Tuning a minibinder against a MATH domain

Our target is a MATH domain-containing protein from Coluteocarpeae. The structures and binding effects we will look at all come from computation, and none is a laboratory measurement.

Here is the target sequence: MPVGASAPMLTWVIKDFKSVQDPKVIESPEFESGGCKWCVMFYPKGVTGHLSMSMYMAVVDSEDKPPGWKIDAKVWLSIESQSERMVLDGEEIRFDAECPKWGMSNWFRLHKPKDCFLDLHGDLKIEAHVEVVHKSRV

And here is our starting design, a helical minibinder of 64 residues: DILEEIKKIIKKIKDKNELKKILEIFDKILEYIDDKKGGDDDLIKLRDFFRKLFRFVSNLIVSQ

Predicted starting complex, target first:
């Protein structure tokens, strides 16, 4: 969470994570920040199918934007477990047609065993926050 | 710029399976770097360089 923020812009709970039938990707509800729409994309088996789970902050409708669009933003993604909070943040990340998503594809490398990411009910709790610094042609 | 030249080469790869192999290689490089004791400026810059490449390749894979 950024300094001074009282609550995340997105709180997303994937219920009963171990029972989730294996979609390639699960998308969170959309949320708005800086006049832009965002979502979190979650890959239970990672983007390759052979790496640990991955998670990305994504600009919604990025393919519909005019050529040369860009958004510079401060971004935060986190997972809240029983005992700890794992955070991925970027101080100023550029989103554009080349890279409309930002995240990490190997969350489990940071923590072992893999079950440490779940709460007491077996749910995966994800939080996200975006602060737009600059945008153009959006 | 070395990063942009590498991106040009990778962007020519249309086979998704080859892109996934490249992504896994970058992941292993980042794992190696992350296992080193931090604080060295050269390691920080190298990690940032490969994180940018990783992001570029992952966006190519998920955009398809």
């Amino acid at each position: 969470m950024p300094v001074g923020a009282s609550a995340p812009m997105l709180t997303w709970v994937i219920k009963d994570f171990k029972s989730v039938q294996d979609p390639k990707v699960i998308e969170s509800p959309e949320f708005e920040s800086g006049g832009c729409k965002w979502c979190v994309m979650f890959y239970p088996k990672g983007v390759t199918g052979h790496l640990s789970m991955s998670m990305y902050m994504a600009v919604v409708d990025s393919e519909d934007k005019p050529p040369g669009w860009k958004i510079d933003a401060k971004v935060w993604l986190s997972i809240e477990s029983q005992s700890e909070r794992m955070v991925l943040d970027g101080e100023e990340i550029r989103f554009d047609a080349e890279c409309p998503k930002w995240g990490m594809s190997n969350w489990f490398r940071l923590h072992k065993p893999k079950d440490c990411f779940l709460d007491l009910h077996g749910d995966l709790k994800i939080e996200a926050h975006v602060e737009v610094v600059h945008k153009s042609r959006v | 710029d070395i990063l942009e030249e590498i991106k040009k080469i990778i962007k020519k790869i249309k086979d998704k399976n080859e892109l996934k192999k490249i992504l896994e290689i970058f992941d292993k490089i980042l794992e190696y770097i992350d296992d080193k004791k931090g604080g060295d400026d050269d390691l920080i810059k190298l990690r940032d360089f490969f994180r940018k490449l990783f992001r570029f390749v992952s966006n190519l894979i998920v955009s398809q």

The site on the target includes a strand running from Lys101 to Met104, with Tyr43 and Tyr56 on other strands. Loops contribute Val47, Thr48, His50, Glu98, Cys99, Ser105 and Asn106, and a helix presents Arg109. The binder lays helix 3 across the strands, helix 2 against Thr48 and Arg109, and helix 1 near Glu98. We compare each variant with the best design so far, which we call the parent.

1. In the R55S variant, the interaction with the target is predicted to be greatly weakened. The binder's Arg55, on helix 3, hydrogen-bonds to the backbone of target Arg94, Cys99 and Lys101 and rests against Trp102. Serine is probably too short to do that job, and no reliable binding pose emerges.

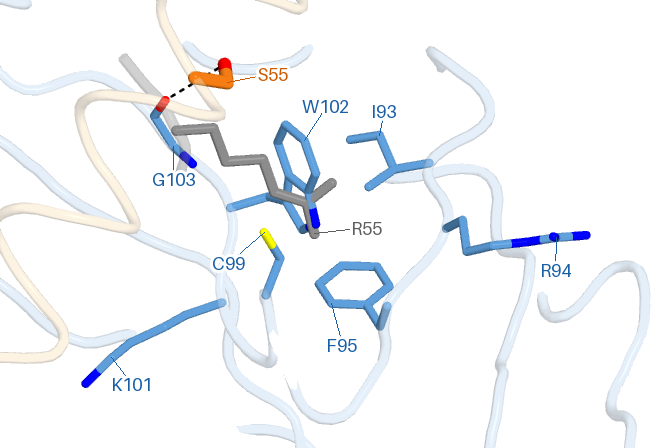
R55S near target Arg94, Cys99, Lys101 and Trp102, with the old side chain in gray, the new one in orange and target residues in blue. These views use one predicted model apiece and draw its polar contacts as dashes; the discussion ignores those that don't recur across predictions.

2. In terms of predicted binding, E31F makes the binder far inferior to the parent. Its Glu31, on helix 2, lies against target Arg109. Phenylalanine puts a bulky, neutral ring where an acid sat beside a positive charge, which may be why the model cannot settle on a pose.

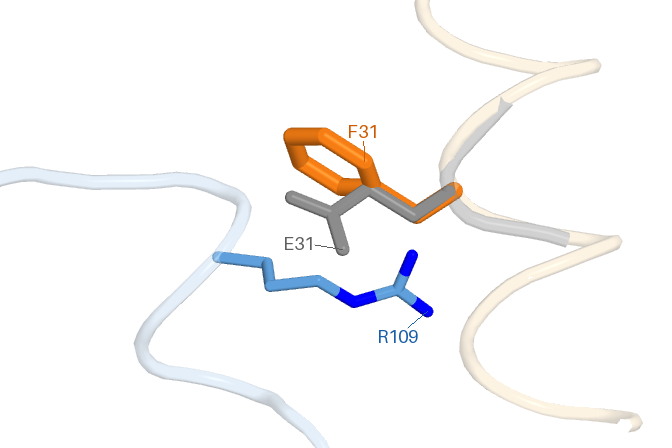
E31F beside target Arg109, with the variant laid onto the parent's pose.

3. In silico, the L30I variant's affinity declines sharply. The binder's Leu30, on helix 2, only grazes target Arg109, so contacts hardly explain why the placement becomes uncertain. Isoleucine branches closer to the backbone and may sit less comfortably in the helix.

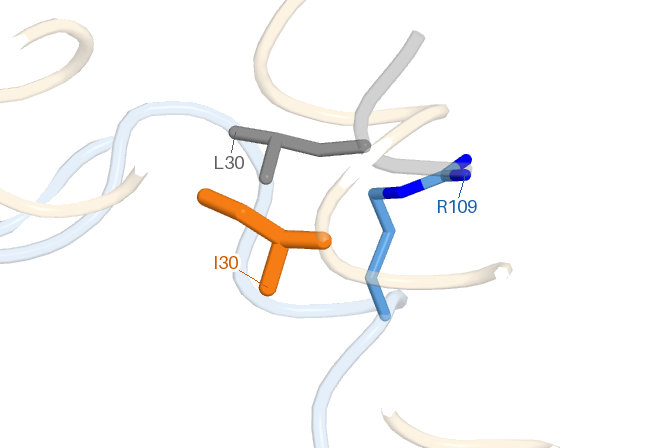
L30I near target Arg109.

4. In the K20R/E31D/D34N variant, the modelled interaction is much weaker. On the parent's helix 2, Lys20 leans on target Thr48, Glu31 meets Arg109, and Asp34 just brushes that arginine. Shortening one acid and neutralizing another could both matter, but we have no trustworthy pose and cannot separate the substitutions.

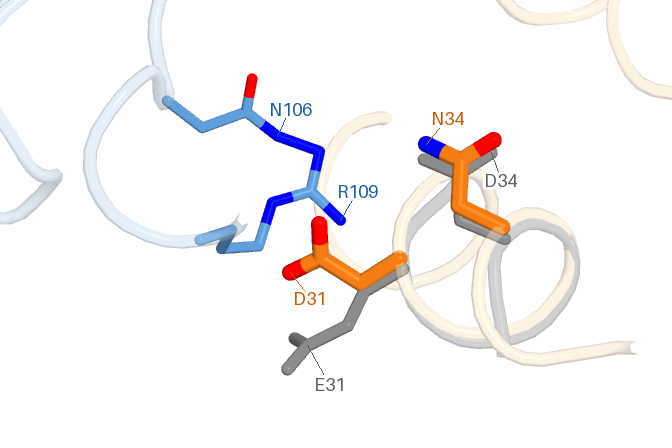
E31D and D34N near target Asn106 and Arg109, with the variant laid onto the parent's pose.

5. R51K is expected to make the binder superior to the parent. Neither arginine nor lysine at this helix 3 position holds a steady contact with the target, so the effect is presumably indirect. Elsewhere, binder Ser58 gains a hydrogen bond to target Ser105, binder Lys16 moves away from the like-charged target Lys24, and binder Leu23 loses its packing on Thr48. This variant becomes our parent.

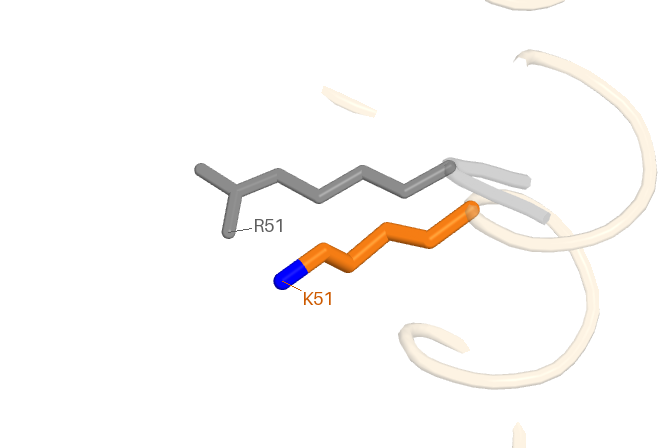
R51K, with no target residue close enough to be drawn.

6. In silico, the R55N variant's affinity falls far below that of the parent. The binder shifts, and in place of the arginine's backbone bonds, its Asn55 bonds to the backbone of target Ser105 and touches Met104. Helix 2 picks up contacts, but binder Lys7 loses its salt bridge to target Glu98. In this setting, asparagine seems unable to hold helix 3 in place.

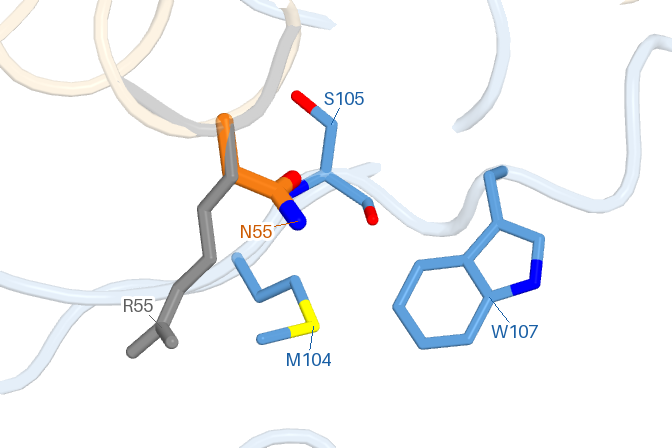
R55N near target Met104, Ser105 and Trp107, with the old binder laid onto the new pose.

7. In the F54A/R55L/Q64M variant, the interaction is predicted to be severely weakened. Binder Ala54 gives up the phenylalanine's packing on target Ser105, and the terminal residue 64 makes no lasting contact either way. Binder Leu55 nestles against target Leu88, Glu91, Trp102 and Met104, but its side chain cannot hydrogen-bond. The pose moves, and new salt bridges elsewhere apparently do not make up for the losses.

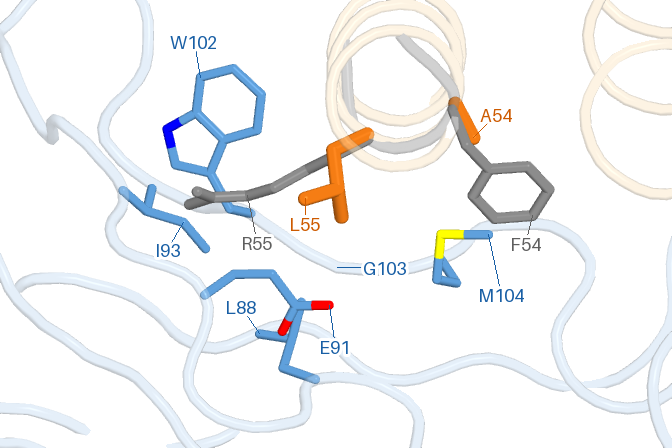
R55L and F54A near target Leu88, Glu91, Trp102 and Met104, with the old binder laid onto the new pose.

8. For binding the target, E24D/E31R/N59S is computed to be far inferior to the parent, and it yields no dependable pose. The substitutions shorten binder Glu24, which bonds to target Thr48, and binder Asn59, which bonds to the backbone of target Lys101. They also put a positive charge beside target Arg109. Any of these could be responsible.

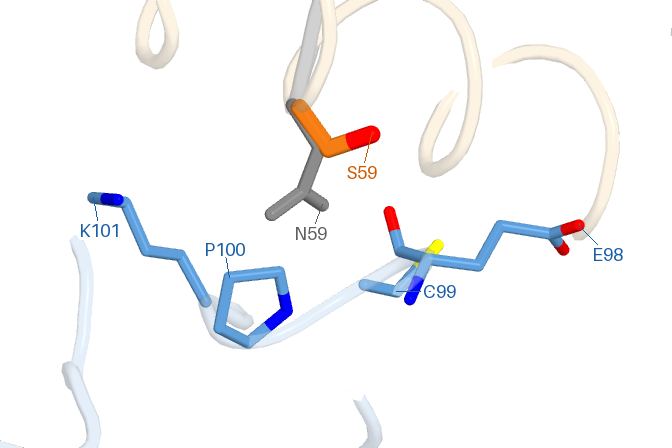
N59S near target Glu98, Cys99, Pro100 and Lys101, with the variant laid onto the parent's pose.

9. In silico, the K52I variant's affinity declines. This helix 3 position has no steady target contact before or after. Binder Leu23 and Asn59 gain some packing, while binder Asp27 loses its hydrogen bond to target Asn106 and binder Phe56 leaves Cys99. That trade may be a poor one, though its link to the isoleucine is unclear.

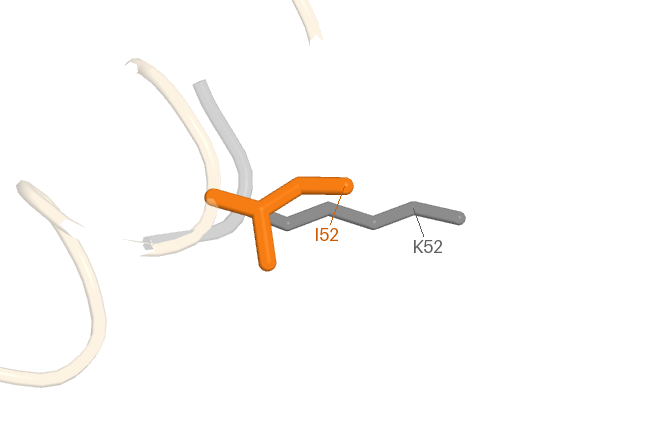
K52I, with no target residue near enough to be shown.

10. In the L30I variant, now built on the R51K parent, the modelled interaction is weakened. The binder's faint touch on target Arg109 disappears, and its Phe56 again loses contact with target Cys99. Leucine is preferred in both backgrounds, perhaps because of how it supports the binder's own helices.

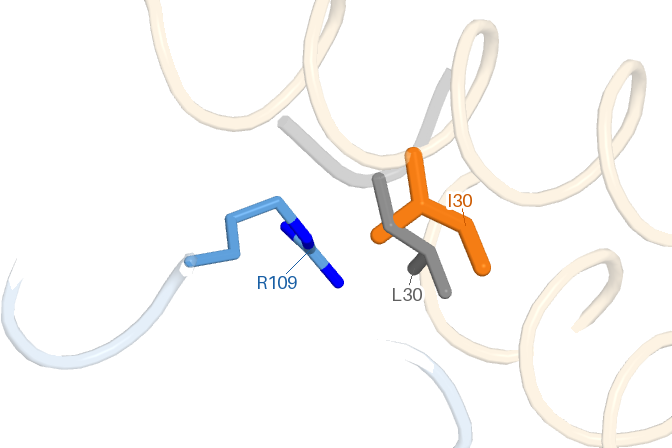
L30I alongside target Arg109.

11. In terms of predicted binding, E31T leaves the binder well below the parent. Notice that binder Thr31 still packs against target Arg109 and even adds a hydrogen bond to it. The contacts do not account for the drop. Glutamate's charge, or its greater tendency to form a helix, may be worth more than that bond.

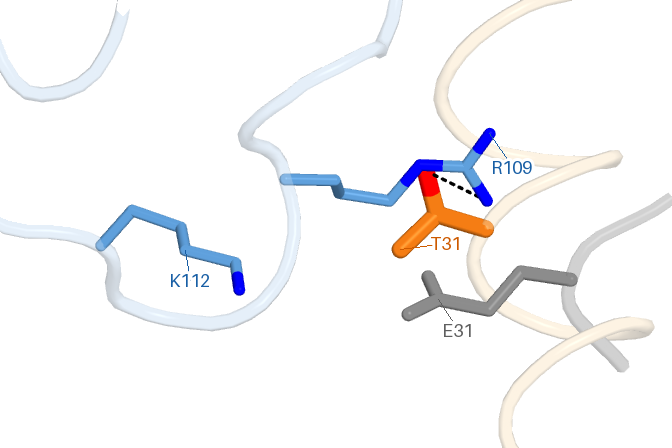
E31T near target Arg109 and Lys112.

12. In silico, the E31N variant's affinity drops steeply. Binder Asn31 also hydrogen-bonds to target Arg109, but neither it nor binder Asp27 packs there any longer, and binder Ser58 loses its bond to target Ser105. We may infer that a short, neutral side chain is a poor stand-in for this glutamate.

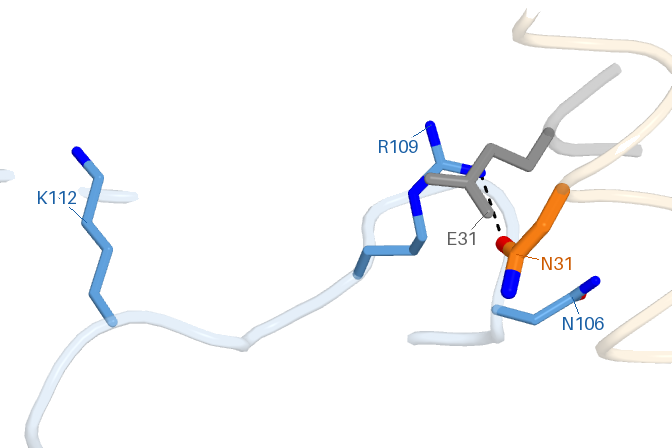
E31N near target Asn106, Arg109 and Lys112.

13. In the L23Y/E24D/R55Q variant, the interaction is expected to be much weaker, and the binder's placement is unresolved. A large ring replaces binder Leu23, which skims target Val47, Thr48 and Ser105. Binder residues 24 and 55, both hydrogen-bonded to the target in the parent, get shorter. Crowding and lost reach are both plausible causes.

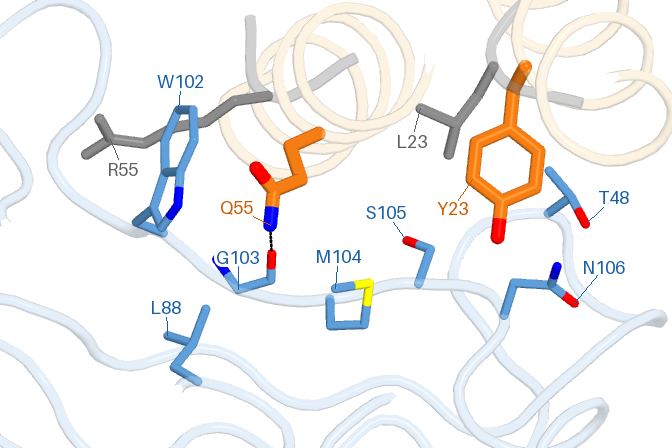
R55Q and L23Y near target Thr48, Trp102, Met104 and Ser105.

14. E24V/D27E/F56Y is predicted to make the binder far inferior to the parent, and the pose changes. Binder Val24 touches target Thr48 but cannot keep the hydrogen bond. The longer Glu27 of the binder bonds to target Ser52, giving up Asn106 and the salt bridge with Arg109. Binder Tyr56 stays on target Glu98 but leaves Cys99. The lost polar contacts of helix 2 may contribute, though no substitution is isolated.

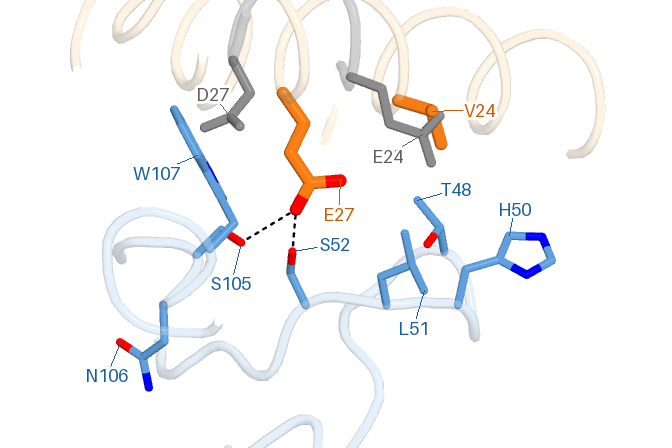
D27E and E24V near target Thr48, His50, Ser52 and Asn106.

15. In silico, the K7F/F54W/S58G variant's affinity declines greatly. Binder Phe7 cannot form the salt bridge to target Glu98, and binder Gly58 has no side chain to pack on Tyr56 or bond to Ser105. Binder Trp54 spreads over target Met104, Ser105, Asn106 and Leu110, yet the pose slides and binder Arg55 loses its bonds to the Arg94 and Cys99 backbone. The broader contact evidently does not compensate.

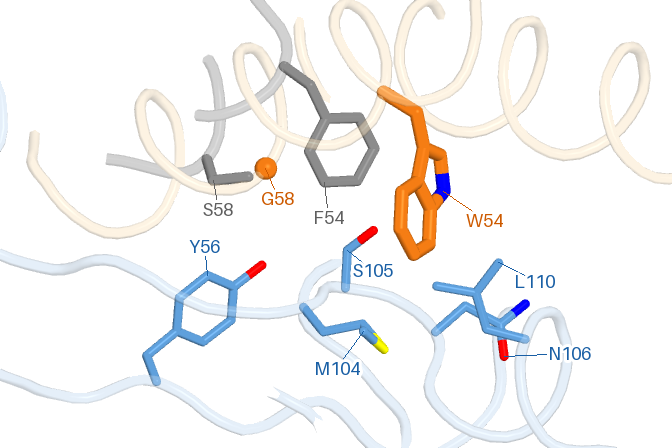
F54W and S58G near target Tyr56, Met104, Ser105, Asn106 and Leu110.

16. In the E24S/R55F/N59Q variant, the computed interaction is greatly weakened, with no convincing pose. All of these binder positions hydrogen-bond to the target in the parent. Serine may fall short of target Thr48, phenylalanine has no polar group to offer the backbone, and glutamine may overshoot at target Lys101.

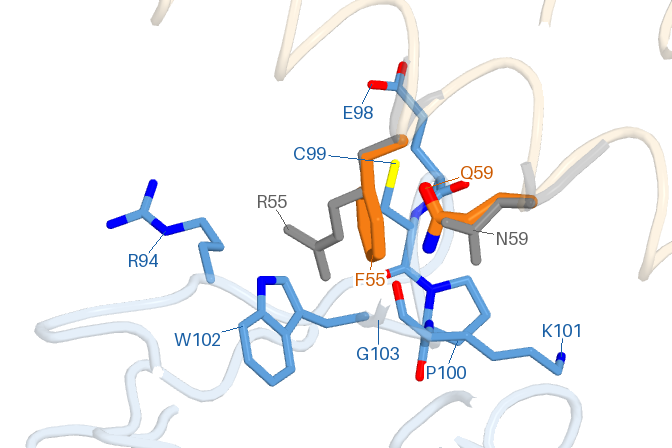
R55F and N59Q near target Arg94, Cys99, Lys101 and Trp102, with the variant laid onto the parent's pose.

17. In terms of expected binding, D1S/D27E/R55N puts the binder far behind the parent, and the model finds no firm placement. Binder Asp1 has no steady target contact. The likelier causes are lengthening binder Asp27, which engages target Asn106 and Arg109, and replacing Arg55, which was already costly on its own in this parent.

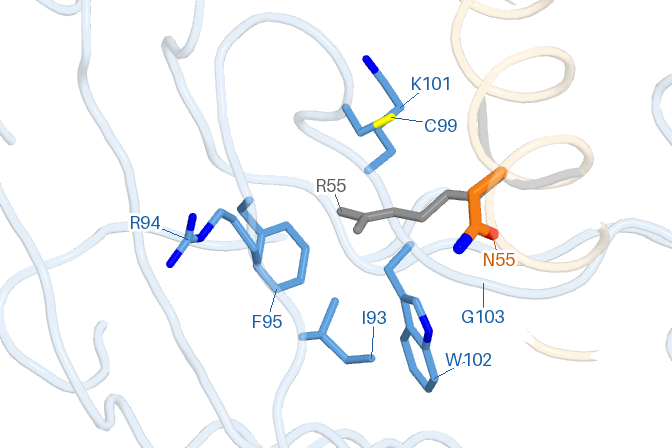
R55N near target Arg94, Cys99, Lys101 and Trp102, with the variant laid onto the parent's pose.

18. In silico, the F54Q variant's affinity improves over the parent. On the binder's helix 3, Phe54 simply rested on target Ser105, whereas Gln54 keeps that packing and adds a hydrogen bond. An amide probably suits this polar spot better than a ring. Binder Leu23 now packs on target Thr48 and Ser105, and binder Asp27 moves its hydrogen bond from Asn106 to Ser105 and stops packing on Arg109. We carry F54Q forward with R51K.

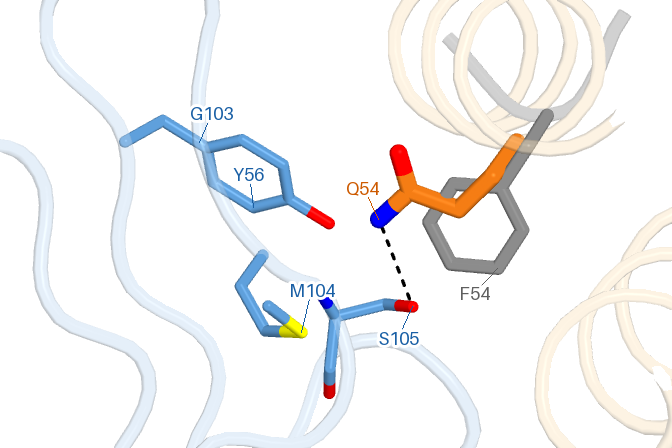
F54Q near target Tyr56, Gly103, Met104 and Ser105.

19. In the E5K/R55N/V62I variant, the interaction is predicted to be strengthened. Binder Asn55 bonds to the backbone of target Lys101 and Gly103 and keeps the packing on Trp102. Binder Ile62 retains valine's contacts with target Tyr43, Val47 and Lys101 and also reaches Tyr56. Position 5, on helix 1, stays out of steady contact, though binder Lys11 gains a salt bridge to target Glu98. Why does asparagine fit here when it fared badly in variant 6? Perhaps Gln54 or Ile62 helps hold helix 3 in place, but we cannot credit any one substitution. We keep all three.

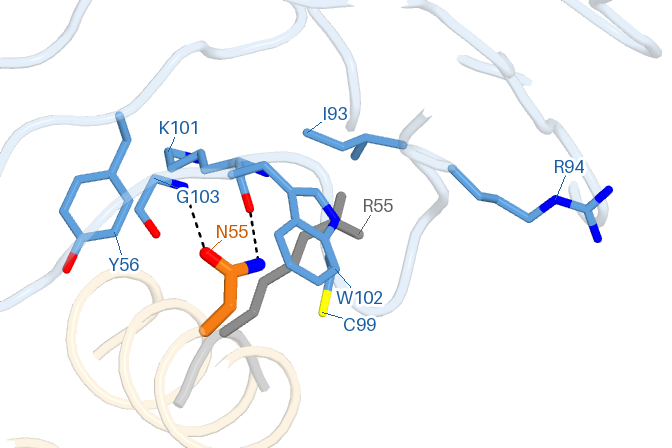
R55N near target Lys101, Trp102 and Gly103.

That gives us the best design overall, E5K/R51K/F54Q/R55N/V62I. It is predicted to bind far better than the starting design, with a confidently modelled interface.

Its sequence is: DILEKIKKIIKKIKDKNELKKILEIFDKILEYIDDKKGGDDDLIKLRDFFKKLQNFVSNLIISQ

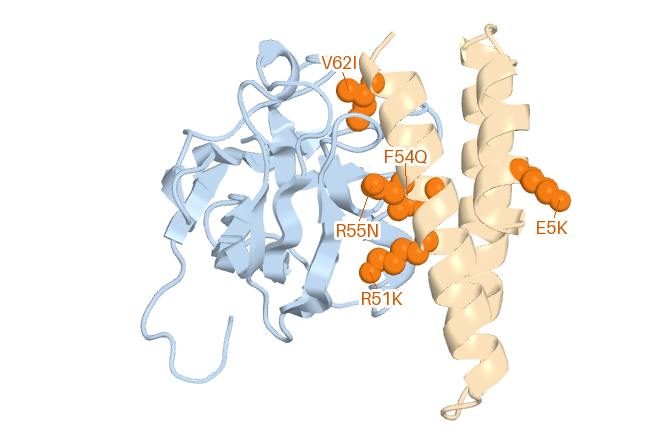
The final complex, with the target in pale blue, the binder in pale orange and the side chains that differ from the start as orange spheres.

So what does this target want? The predictions favor a helix 3 that offers hydrogen bonds to the target's backbone from Lys101 to Ser105, here through the amides of binder Gln54, Asn55 and Asn59. Position 55 depends on its setting: arginine serves in the earlier parents, and asparagine only in the company of Gln54, Lys5 and Ile62. Around these bonds, the models place binder Ile62 against target Tyr43, Val47 and Tyr56, binder Ser58 on Tyr56, and binder Phe56 on Glu98 and Cys99. Lysines help complete the rim, with binder Lys7 and Lys11 pairing with target Glu98 and, in the final model, binder Lys51 with Glu91.

On helix 2, the predictions favor keeping the binder's Leu30 and its acids: Glu24 by target Thr48 and His50, Asp27 by Ser105 and Asn106, and Glu31 by Arg109. They argue against neutral replacements at binder position 31, isoleucine at 30 or 52, and serine at 55. They also counsel caution with large hydrophobic side chains at 54 and 55, although those were tried only in combination.